Design review of a minibinder against a Clostridium sigma-70 region 4 domain protein

The target was an RNA polymerase sigma-70 region 4 domain-containing protein from Clostridium, and the sequence used may represent only one domain of it.

Target sequence: MNKKEFDKINEVESFLYNYKSIKLAIENLKMELATMDEPSISAIQYKECTGKTNKFNSDVENKILQKELLESRIKHMETKIKQIDKALSILPDIEREIIQYRYIEGKNYYEFTYKIYKSERQARRLKNKALQKIVIVFFGIE

The binding site was almost entirely helical, mixing hydrophobic side chains with polar and charged ones. The binder was a 65-residue miniprotein that met it mainly through its first and third helices, with further contacts around the start of the second.

Starting binder sequence: SKFNYYFQKFLKMSVKNPKEAAEEIIREIKEDGADDEDVKRLASSIAKLFGDDEIVKIGKKILEQ

The predicted pose of the binder on its target:
Amino acid sequence: MNKKEFDKINEVESFLYNYKSIKLAIENLKMELATMDEPSISAIQYKECTGKTNKFNSDVENKILQKELLESRIKHMETKIKQIDKALSILPDIEREIIQYRYIEGKNYYEFTYKIYKSERQARRLKNKALQKIVIVFFGIE
Amino acid sequence: SKFNYYFQKFLKMSVKNPKEAAEEIIREIKEDGADDEDVKRLASSIAKLFGDDEIVKIGKKILEQ
């Protein structure tokens, strides 16, 4: 496995290990976004402000930009979660179960291999097959 | 691994200054002895997750120090 392929596997592992943390971060960002959606002076009232370019207009523009940046972050994070979910959905059941135990739940092999009737060697082999398939989903390789 | 610890730490940080938070985390993992590839991977992963390619440049800048 060359360095570029090794780096792709490491990236996949990193996102899988952090799956739950990313989902929690999305929830926290959505709560912050909700506070930015509180009722305010209508857009019509802002248009009725006839002042030239000034501090008030700059502050409104900054608020709009901050909201759009937060929305963009949430969208990118949700896209990553959907990408992981799609990758897991295409795996054979045994491979998906191993990925869930090893990465999503953060378990060591001795903690779950007896439940799936596999040796650690067998579980590692199945995990590696799963990771290769997930790389294809993340990076779009045909 | 050091990557997972610092990535999770970043996810828990305030969103007020996401670039500043990313820079702090990337400096911390480098000072904790991570090799250049782990530092690059951390910067790239944060950038991809948040859709902010400037974070890759921050990682590169830190590695040049």
């Amino acid at each position: 496995m060359n360095k570029k392929e090794f780096d792709k596997i490491n990236e996949v592992e990193s996102f899988l290990y952090n799956y739950k943390s990313i989902k929690l971060a999305i929830e926290n960002l959505k709560m912050e976004l909700a506070t930015m959606d509180e009722p305010s002076i209508s857009a019509i009232q802002y248009k009725e402000c006839t002042g030239k370019t000034n501090k008030f207009n700059s502050d409104v523009e900054n608020k709009i930009l901050q909201k759009e940046l937060l929305e963009s972050r949430i969208k990118h994070m949700e896209t990553k979660i959907k990408q992981i979910d799609k990758a897991l959905s295409i795996l054979p059941d045994i491979e998906r179960e191993i990925i869930q135990y090893r990465y999503i739940e953060g378990k060591n092999y001795y903690e779950f291999t007896y439940k799936i009737y596999k040796s650690e060697r067998q579980a590692r082999r199945l995990k590696n097959k799963a990771l290769q398939k997930i790389v294809i989903v993340f990076f779009g390789i045909e | 691994s050091k990557f997972n610890y610092y990535f999770q730490k970043f996810l828990k940080m305030s969103v007020k200054n996401p670039k500043e938070a990313a820079e702090e985390i990337i400096r911390e993992i480098k000072e904790d002895g991570a090799d250049d590839e782990d530092v690059k991977r951390l910067a790239s992963s944060i950038a991809k997750l948040f859709g902010d390619d400037e974070i890759v440049k921050i990682g590169k800048k830190i590695l040049e120090q």

All structures and binding effects described here were computed from models of the interface, and none was measured. A script chose the substitutions, and each variant was built on and compared with the current lead, the best design up to that point.

Variant 1. E37L and F50K changed both ends of the binder's third helix. E37 had formed a salt bridge with target K3 while lying near the like-charged D7, and F50 had rested against target R73 and M77. The variant ranked worse, and the starting design remained the lead. No reliable pose emerged, so the new contacts were unknown. Leucine could not keep the salt bridge, and lysine may have been repelled by R73, but the two effects could not be separated.

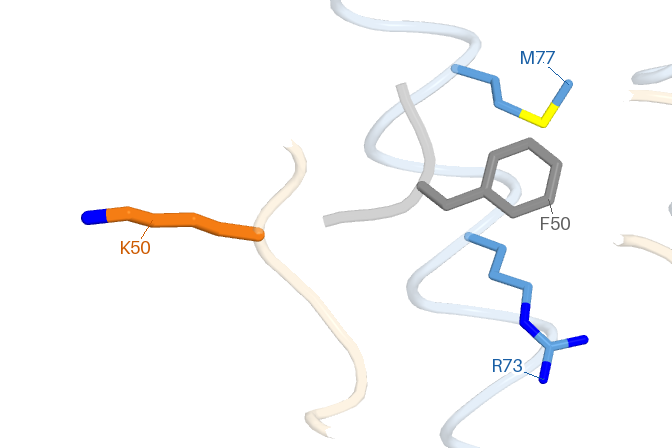
F50K beside target R73 and M77, overlaid on the earlier design's pose, with the old side chain in gray, the new one in orange and target residues in blue. In every panel, a dashed line is a polar contact in that particular model; the text goes by what most predictions agree on, which may be fewer bonds.

Variant 2. L11K and R41E each put a new charge at the interface. Binder L11, in the first helix, had packed against target S21, I22 and A25, while R41, in the third, had touched target N10 and hydrogen-bonded to S14. The result was a predicted loss, and the pair was dropped. The binder could not be placed with confidence. Burying lysine against a largely nonpolar patch was one plausible cost, and bringing glutamate near the target's acidic D7 and E11 was another.

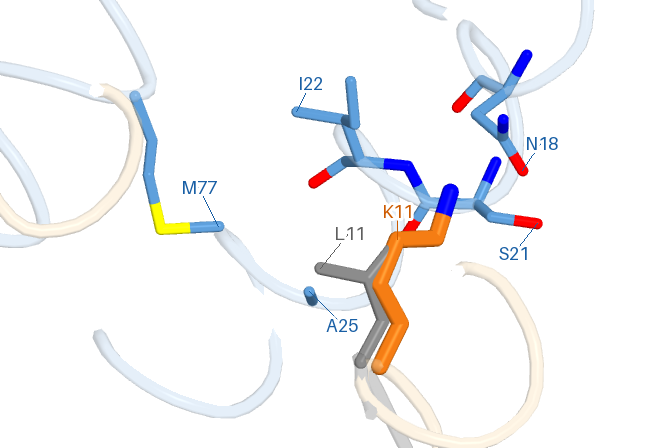
L11K on the earlier design's pose, with target N18, S21, I22, A25 and M77.

Variant 3. S45A removed a hydroxyl from the binder's third helix, where the serine had only grazed target E11 and F15. The variant was inferior by the score and was set aside. Its pose was uncertain, and such marginal contacts did not explain the result.

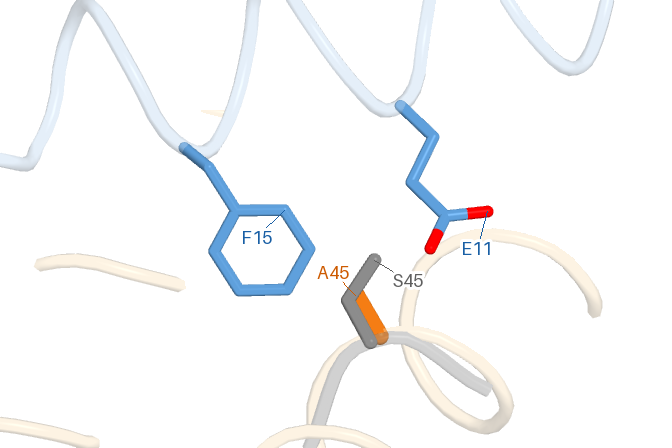
S45A with target E11 and F15.

Variant 4. V15N and E37Q placed amides at two binder positions. V15, in the loop after the first helix, had leaned on target L29, and E37 had paired with target K3. The combination was predicted to weaken binding, so the lead stood. Without a dependable pose, the cause could only be inferred: asparagine was a poor partner for leucine, and glutamine lacked the charge for a salt bridge.

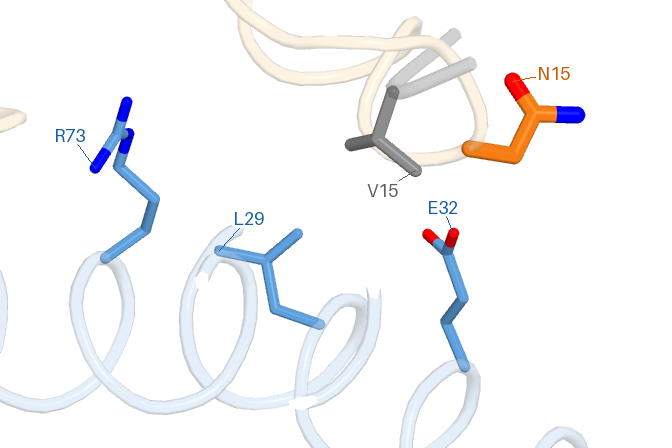
V15N with target L29, E32 and R73.

Variant 5. F7Y added a hydroxyl to a ring in the binder's first helix that had packed against target F15 and N18, and E37D shortened the acid paired with target K3. Although both substitutions were conservative, the variant ranked worse and was not kept. The modelling gave no trustworthy placement. The hydroxyl may have lacked room or a partner, or the aspartate may have been too short to pair well with the lysine.

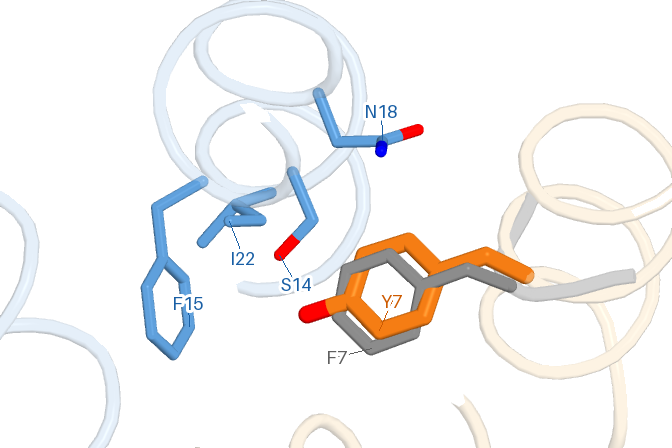
F7Y with target S14, F15, N18 and I22.

Variant 6. F50W enlarged the aromatic residue at the end of the binder's third helix, which had lain against target R73 and M77. The modelled interface improved, and this variant became the current lead. Tryptophan kept the same partners, while binder N4 lost its packing on target Y17 and binder R41 its packing on target N10. The broader indole ring probably offered a better surface for the arginine and methionine, both of which associate readily with aromatic faces.

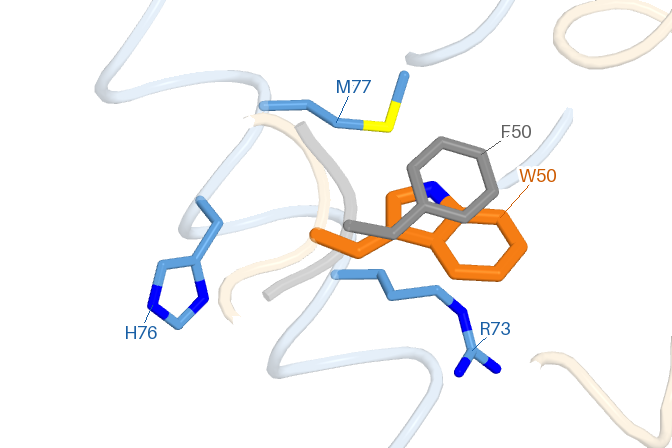
F50W with target R73, H76 and M77.

Variant 7. E37P and R41A altered neighbouring turns of the binder's third helix. E37 still held its salt bridge to target K3, whereas R41 by then only brushed target N10 and S14. A large predicted loss followed, and both were discarded. No convincing pose was found. Proline removed the charge and may have disturbed the helix, while alanine removed a long polar side chain, so neither could be blamed alone.

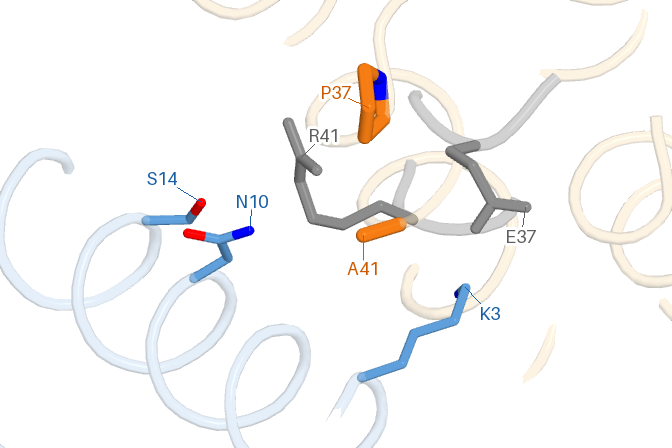
R41A and E37P laid onto the earlier design's pose, with target K3, N10 and S14.

Variant 8. K12F and K16E replaced two binder lysines, one at the end of the first helix and one in the following loop, neither of which had touched the target consistently. The variant was superior by the score, and both substitutions were carried forward. F12 settled against target L24 and A25, while E16 made only glancing contact with target Q66. Binder F7 also reached target I22, and binder Q8 gained a hydrogen bond to target S21. Target R73 exchanged binder P18 for V15 as a packing partner, and binder W50 moved off target M77. Extra hydrophobic coverage by F12 was an attractive explanation, but neither substitution was tested alone.

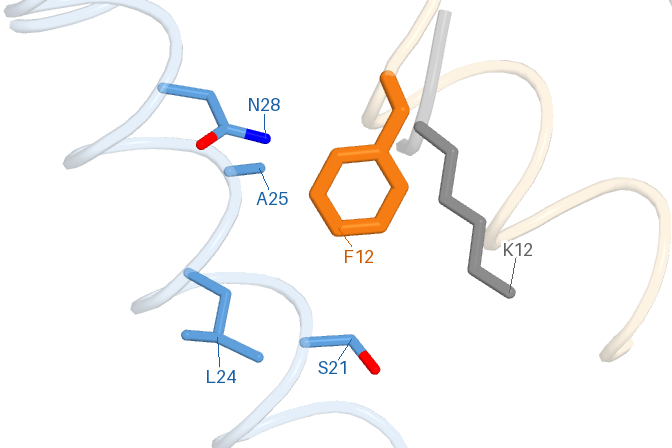
K12F with target S21, L24, A25 and N28.

Variant 9. W50F restored the original phenylalanine where the binder's tryptophan had been packing against target R73. The modelled interface deteriorated, and W50 was retained. Phenylalanine still touched R73, although the distant hydrogen bond from binder Q8 to target S21 disappeared. Together with variant 6, this suggested that the larger ring seated the binder better in both sequence backgrounds.

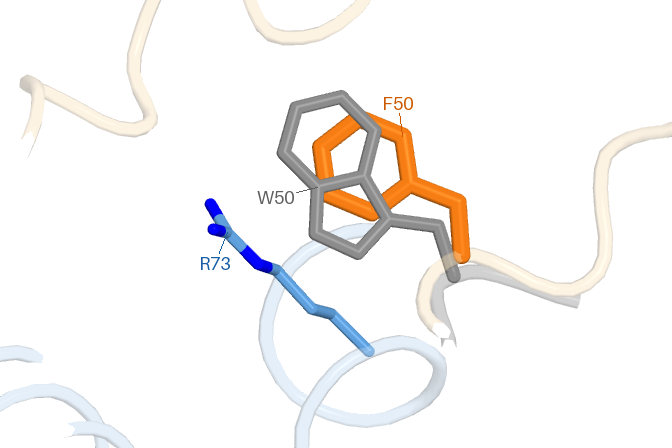
W50F with target R73.

Variant 10. F7S exchanged the binder ring that lay against target F15, N18 and I22 for a small polar side chain. This was predicted to weaken binding greatly, and the lead was unchanged. The model no longer settled on a credible pose. Serine could not fill the space the ring had occupied, which probably removed a central hydrophobic anchor.

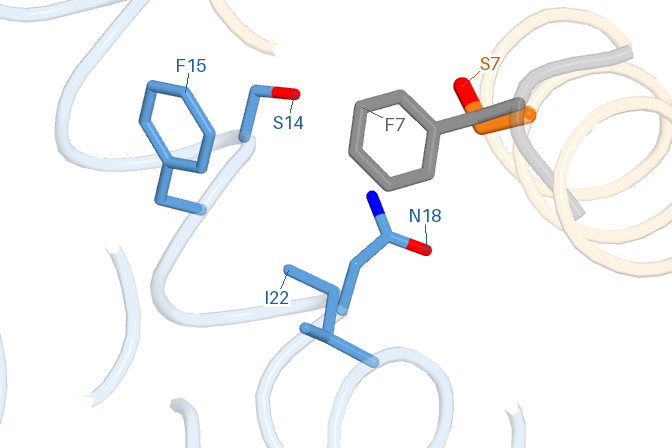
F7S with target S14, F15, N18 and I22.

Variant 11. P18Q changed the start of the binder's second helix, where proline had packed against target L69. The outcome was a large predicted gain, making this the current lead. Q18 kept the L69 contact and hydrogen-bonded to target Q66 and R73, with the backbones of both Q18 and Q66 taking part. Binder F10 came against target M77 and binder M13 against target R73, while binder V15 left R73 and met target E32. Unlike proline, glutamine had both a backbone NH and a side-chain amide to offer, which likely let it engage this polar patch and helped its neighbours settle.

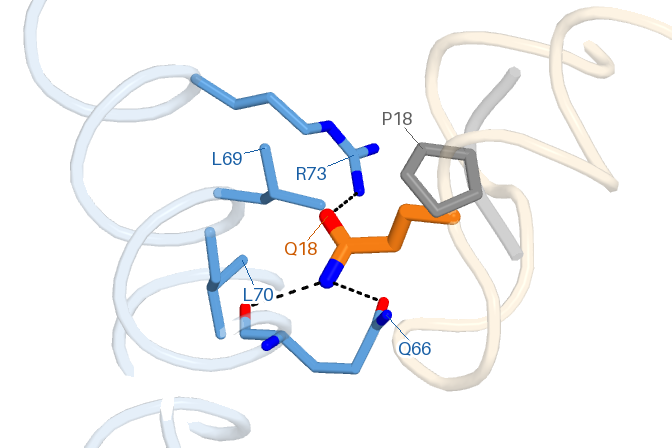
P18Q with target Q66, L69, L70 and R73.

Variant 12. Q8P put proline in the middle of the binder's first helix, replacing a glutamine that had hydrogen-bonded to target N18 and S21. It ranked far worse and was rejected. P8 scarcely reached N18. Binder N4 also lost its hydrogen bond to target N18, F7 its packing on target I22, and F10 its backbone bond to target R73. New packing by binder F12, Q18 and L49 did not compensate. Proline probably both removed useful polar contacts and distorted the helix that presented the others.

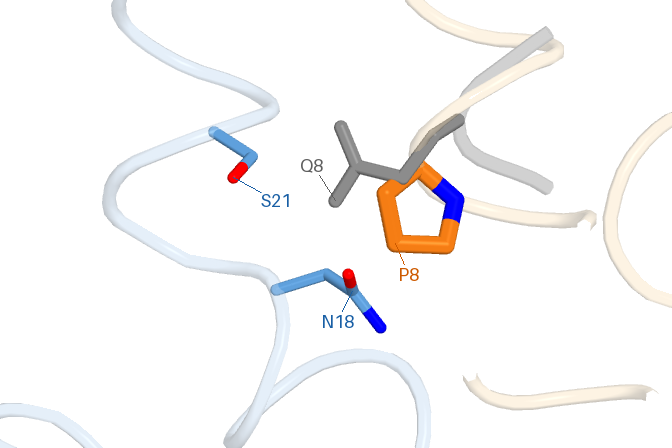
Q8P with target N18 and S21.

Variant 13. F7W enlarged the binder ring against target F15, N18 and I22, and G51P replaced a loop glycine after the third helix that had lightly touched target H76. The variant was far inferior by the score and went no further. Its placement was unreliable. Tryptophan may have overfilled the site, or proline may have prevented a turn that glycine allowed.

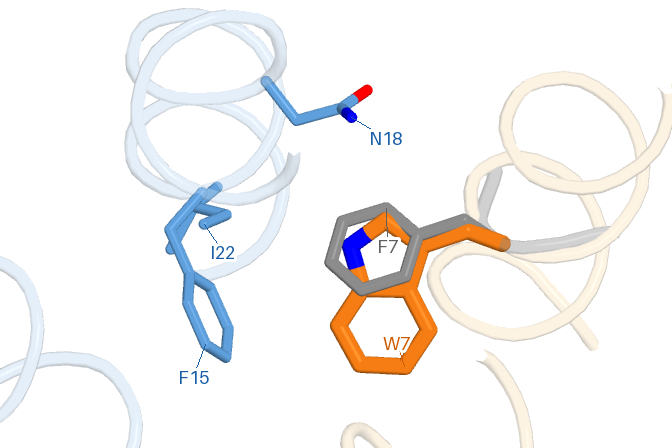
F7W superimposed on the earlier design's pose, with target F15, N18 and I22.

Variant 14. L11F and K48E affected the binder's first and third helices. L11 had fitted against target S21, I22 and A25, and K48 had packed against target E11 and formed a salt bridge with it. The predicted loss was large, and the lead stayed in place. No well-defined pose resulted. The charge reversal would have set one glutamate against another, and phenylalanine may have crowded the leucine's site, but their shares were unresolved.

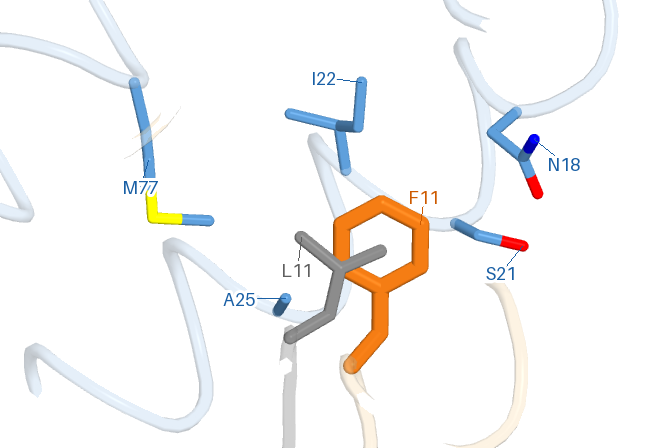
L11F with target N18, S21, I22, A25 and M77.

Variant 15. N17L changed the binder loop just before the second helix, where the asparagine's backbone had hydrogen-bonded to target Q66. The variant ranked worse, so N17 was kept. Leucine made no lasting target contact. Binder F10 lost its interactions with target R73 and M77, and binder M13 left R73, although binder F12 and L49 gained contacts. Because the bond lost at position 17 involved the backbone, the side chain probably acted indirectly, with asparagine supporting the local shape of the loop.

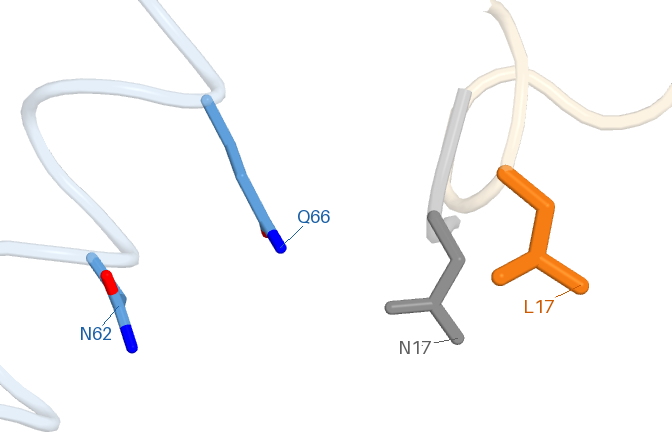
N17L with target N62 and Q66.

Variant 16. V15R introduced a long, charged side chain into the same binder loop, where valine had nestled against target E32, M36 and L70. The modelled interface deteriorated sharply, and the substitution was not adopted. R15 kept contact with E32 and M36 and even formed a salt bridge with E32, but it lost L70. The contacts of binder F10, F12, M13 and L49 shifted as in variant 15. The salt bridge apparently could not repay the loss of compact nonpolar packing and the accompanying rearrangement.

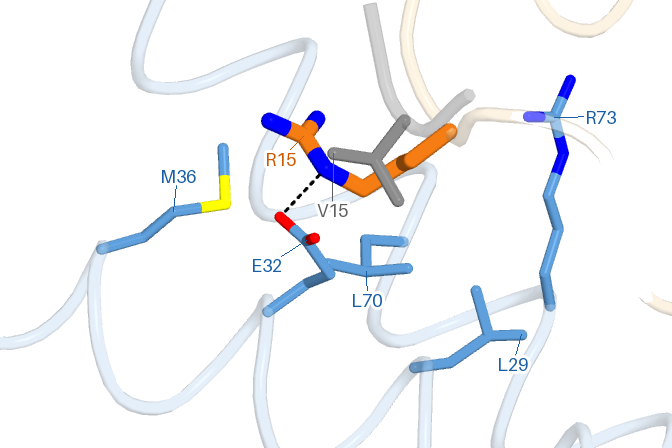
V15R with target L29, E32, M36, L70 and R73.

The best design overall was variant 11, carrying K12F, K16E, P18Q and F50W. It ranked far better than the starting design, and its interface was predicted with confidence.

Final binder sequence: SKFNYYFQKFLFMSVENQKEAAEEIIREIKEDGADDEDVKRLASSIAKLWGDDEIVKIGKKILEQ

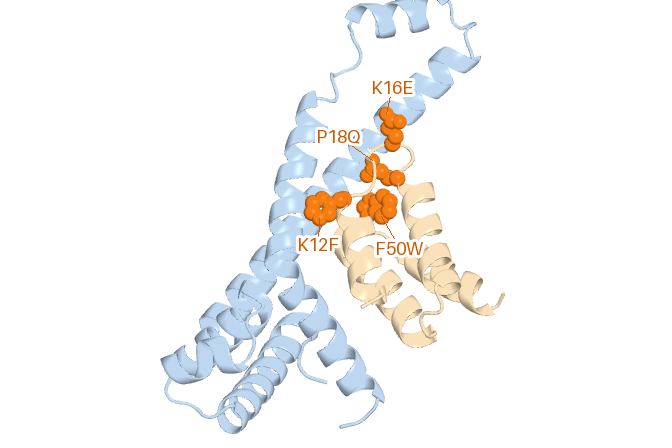
The whole final complex, with the target in pale blue, the binder in pale orange and side chains that differ from the start as orange spheres.

For this target, the predictions favored a hydrophobic first helix supported by well-placed amides. Binder F7 covered target F15, N18 and I22, with L11 against S21, I22 and A25 and F12 against L24 and A25. Binder Q8 hydrogen-bonded to target N18 and S21. Serine at position 7 and proline at position 8 were clearly disfavored, while larger rings at 7 or 11 and lysine at 11 lost only in paired substitutions.

Around the loop and second helix, the models preferred compact, nonpolar valine at binder position 15, asparagine at 17, and glutamine at 18 to bond with target Q66 and R73. Arginine at 15 and leucine at 17 were choices to avoid. On the third helix, they favored tryptophan over phenylalanine at 50, where it finally lay against target L69, S72 and R73, and serine over alanine at 45. They also supported keeping binder E37 opposite target K3, R41 near target N10 and S14, and K48 opposite target E11, though none of these charged positions was tested alone.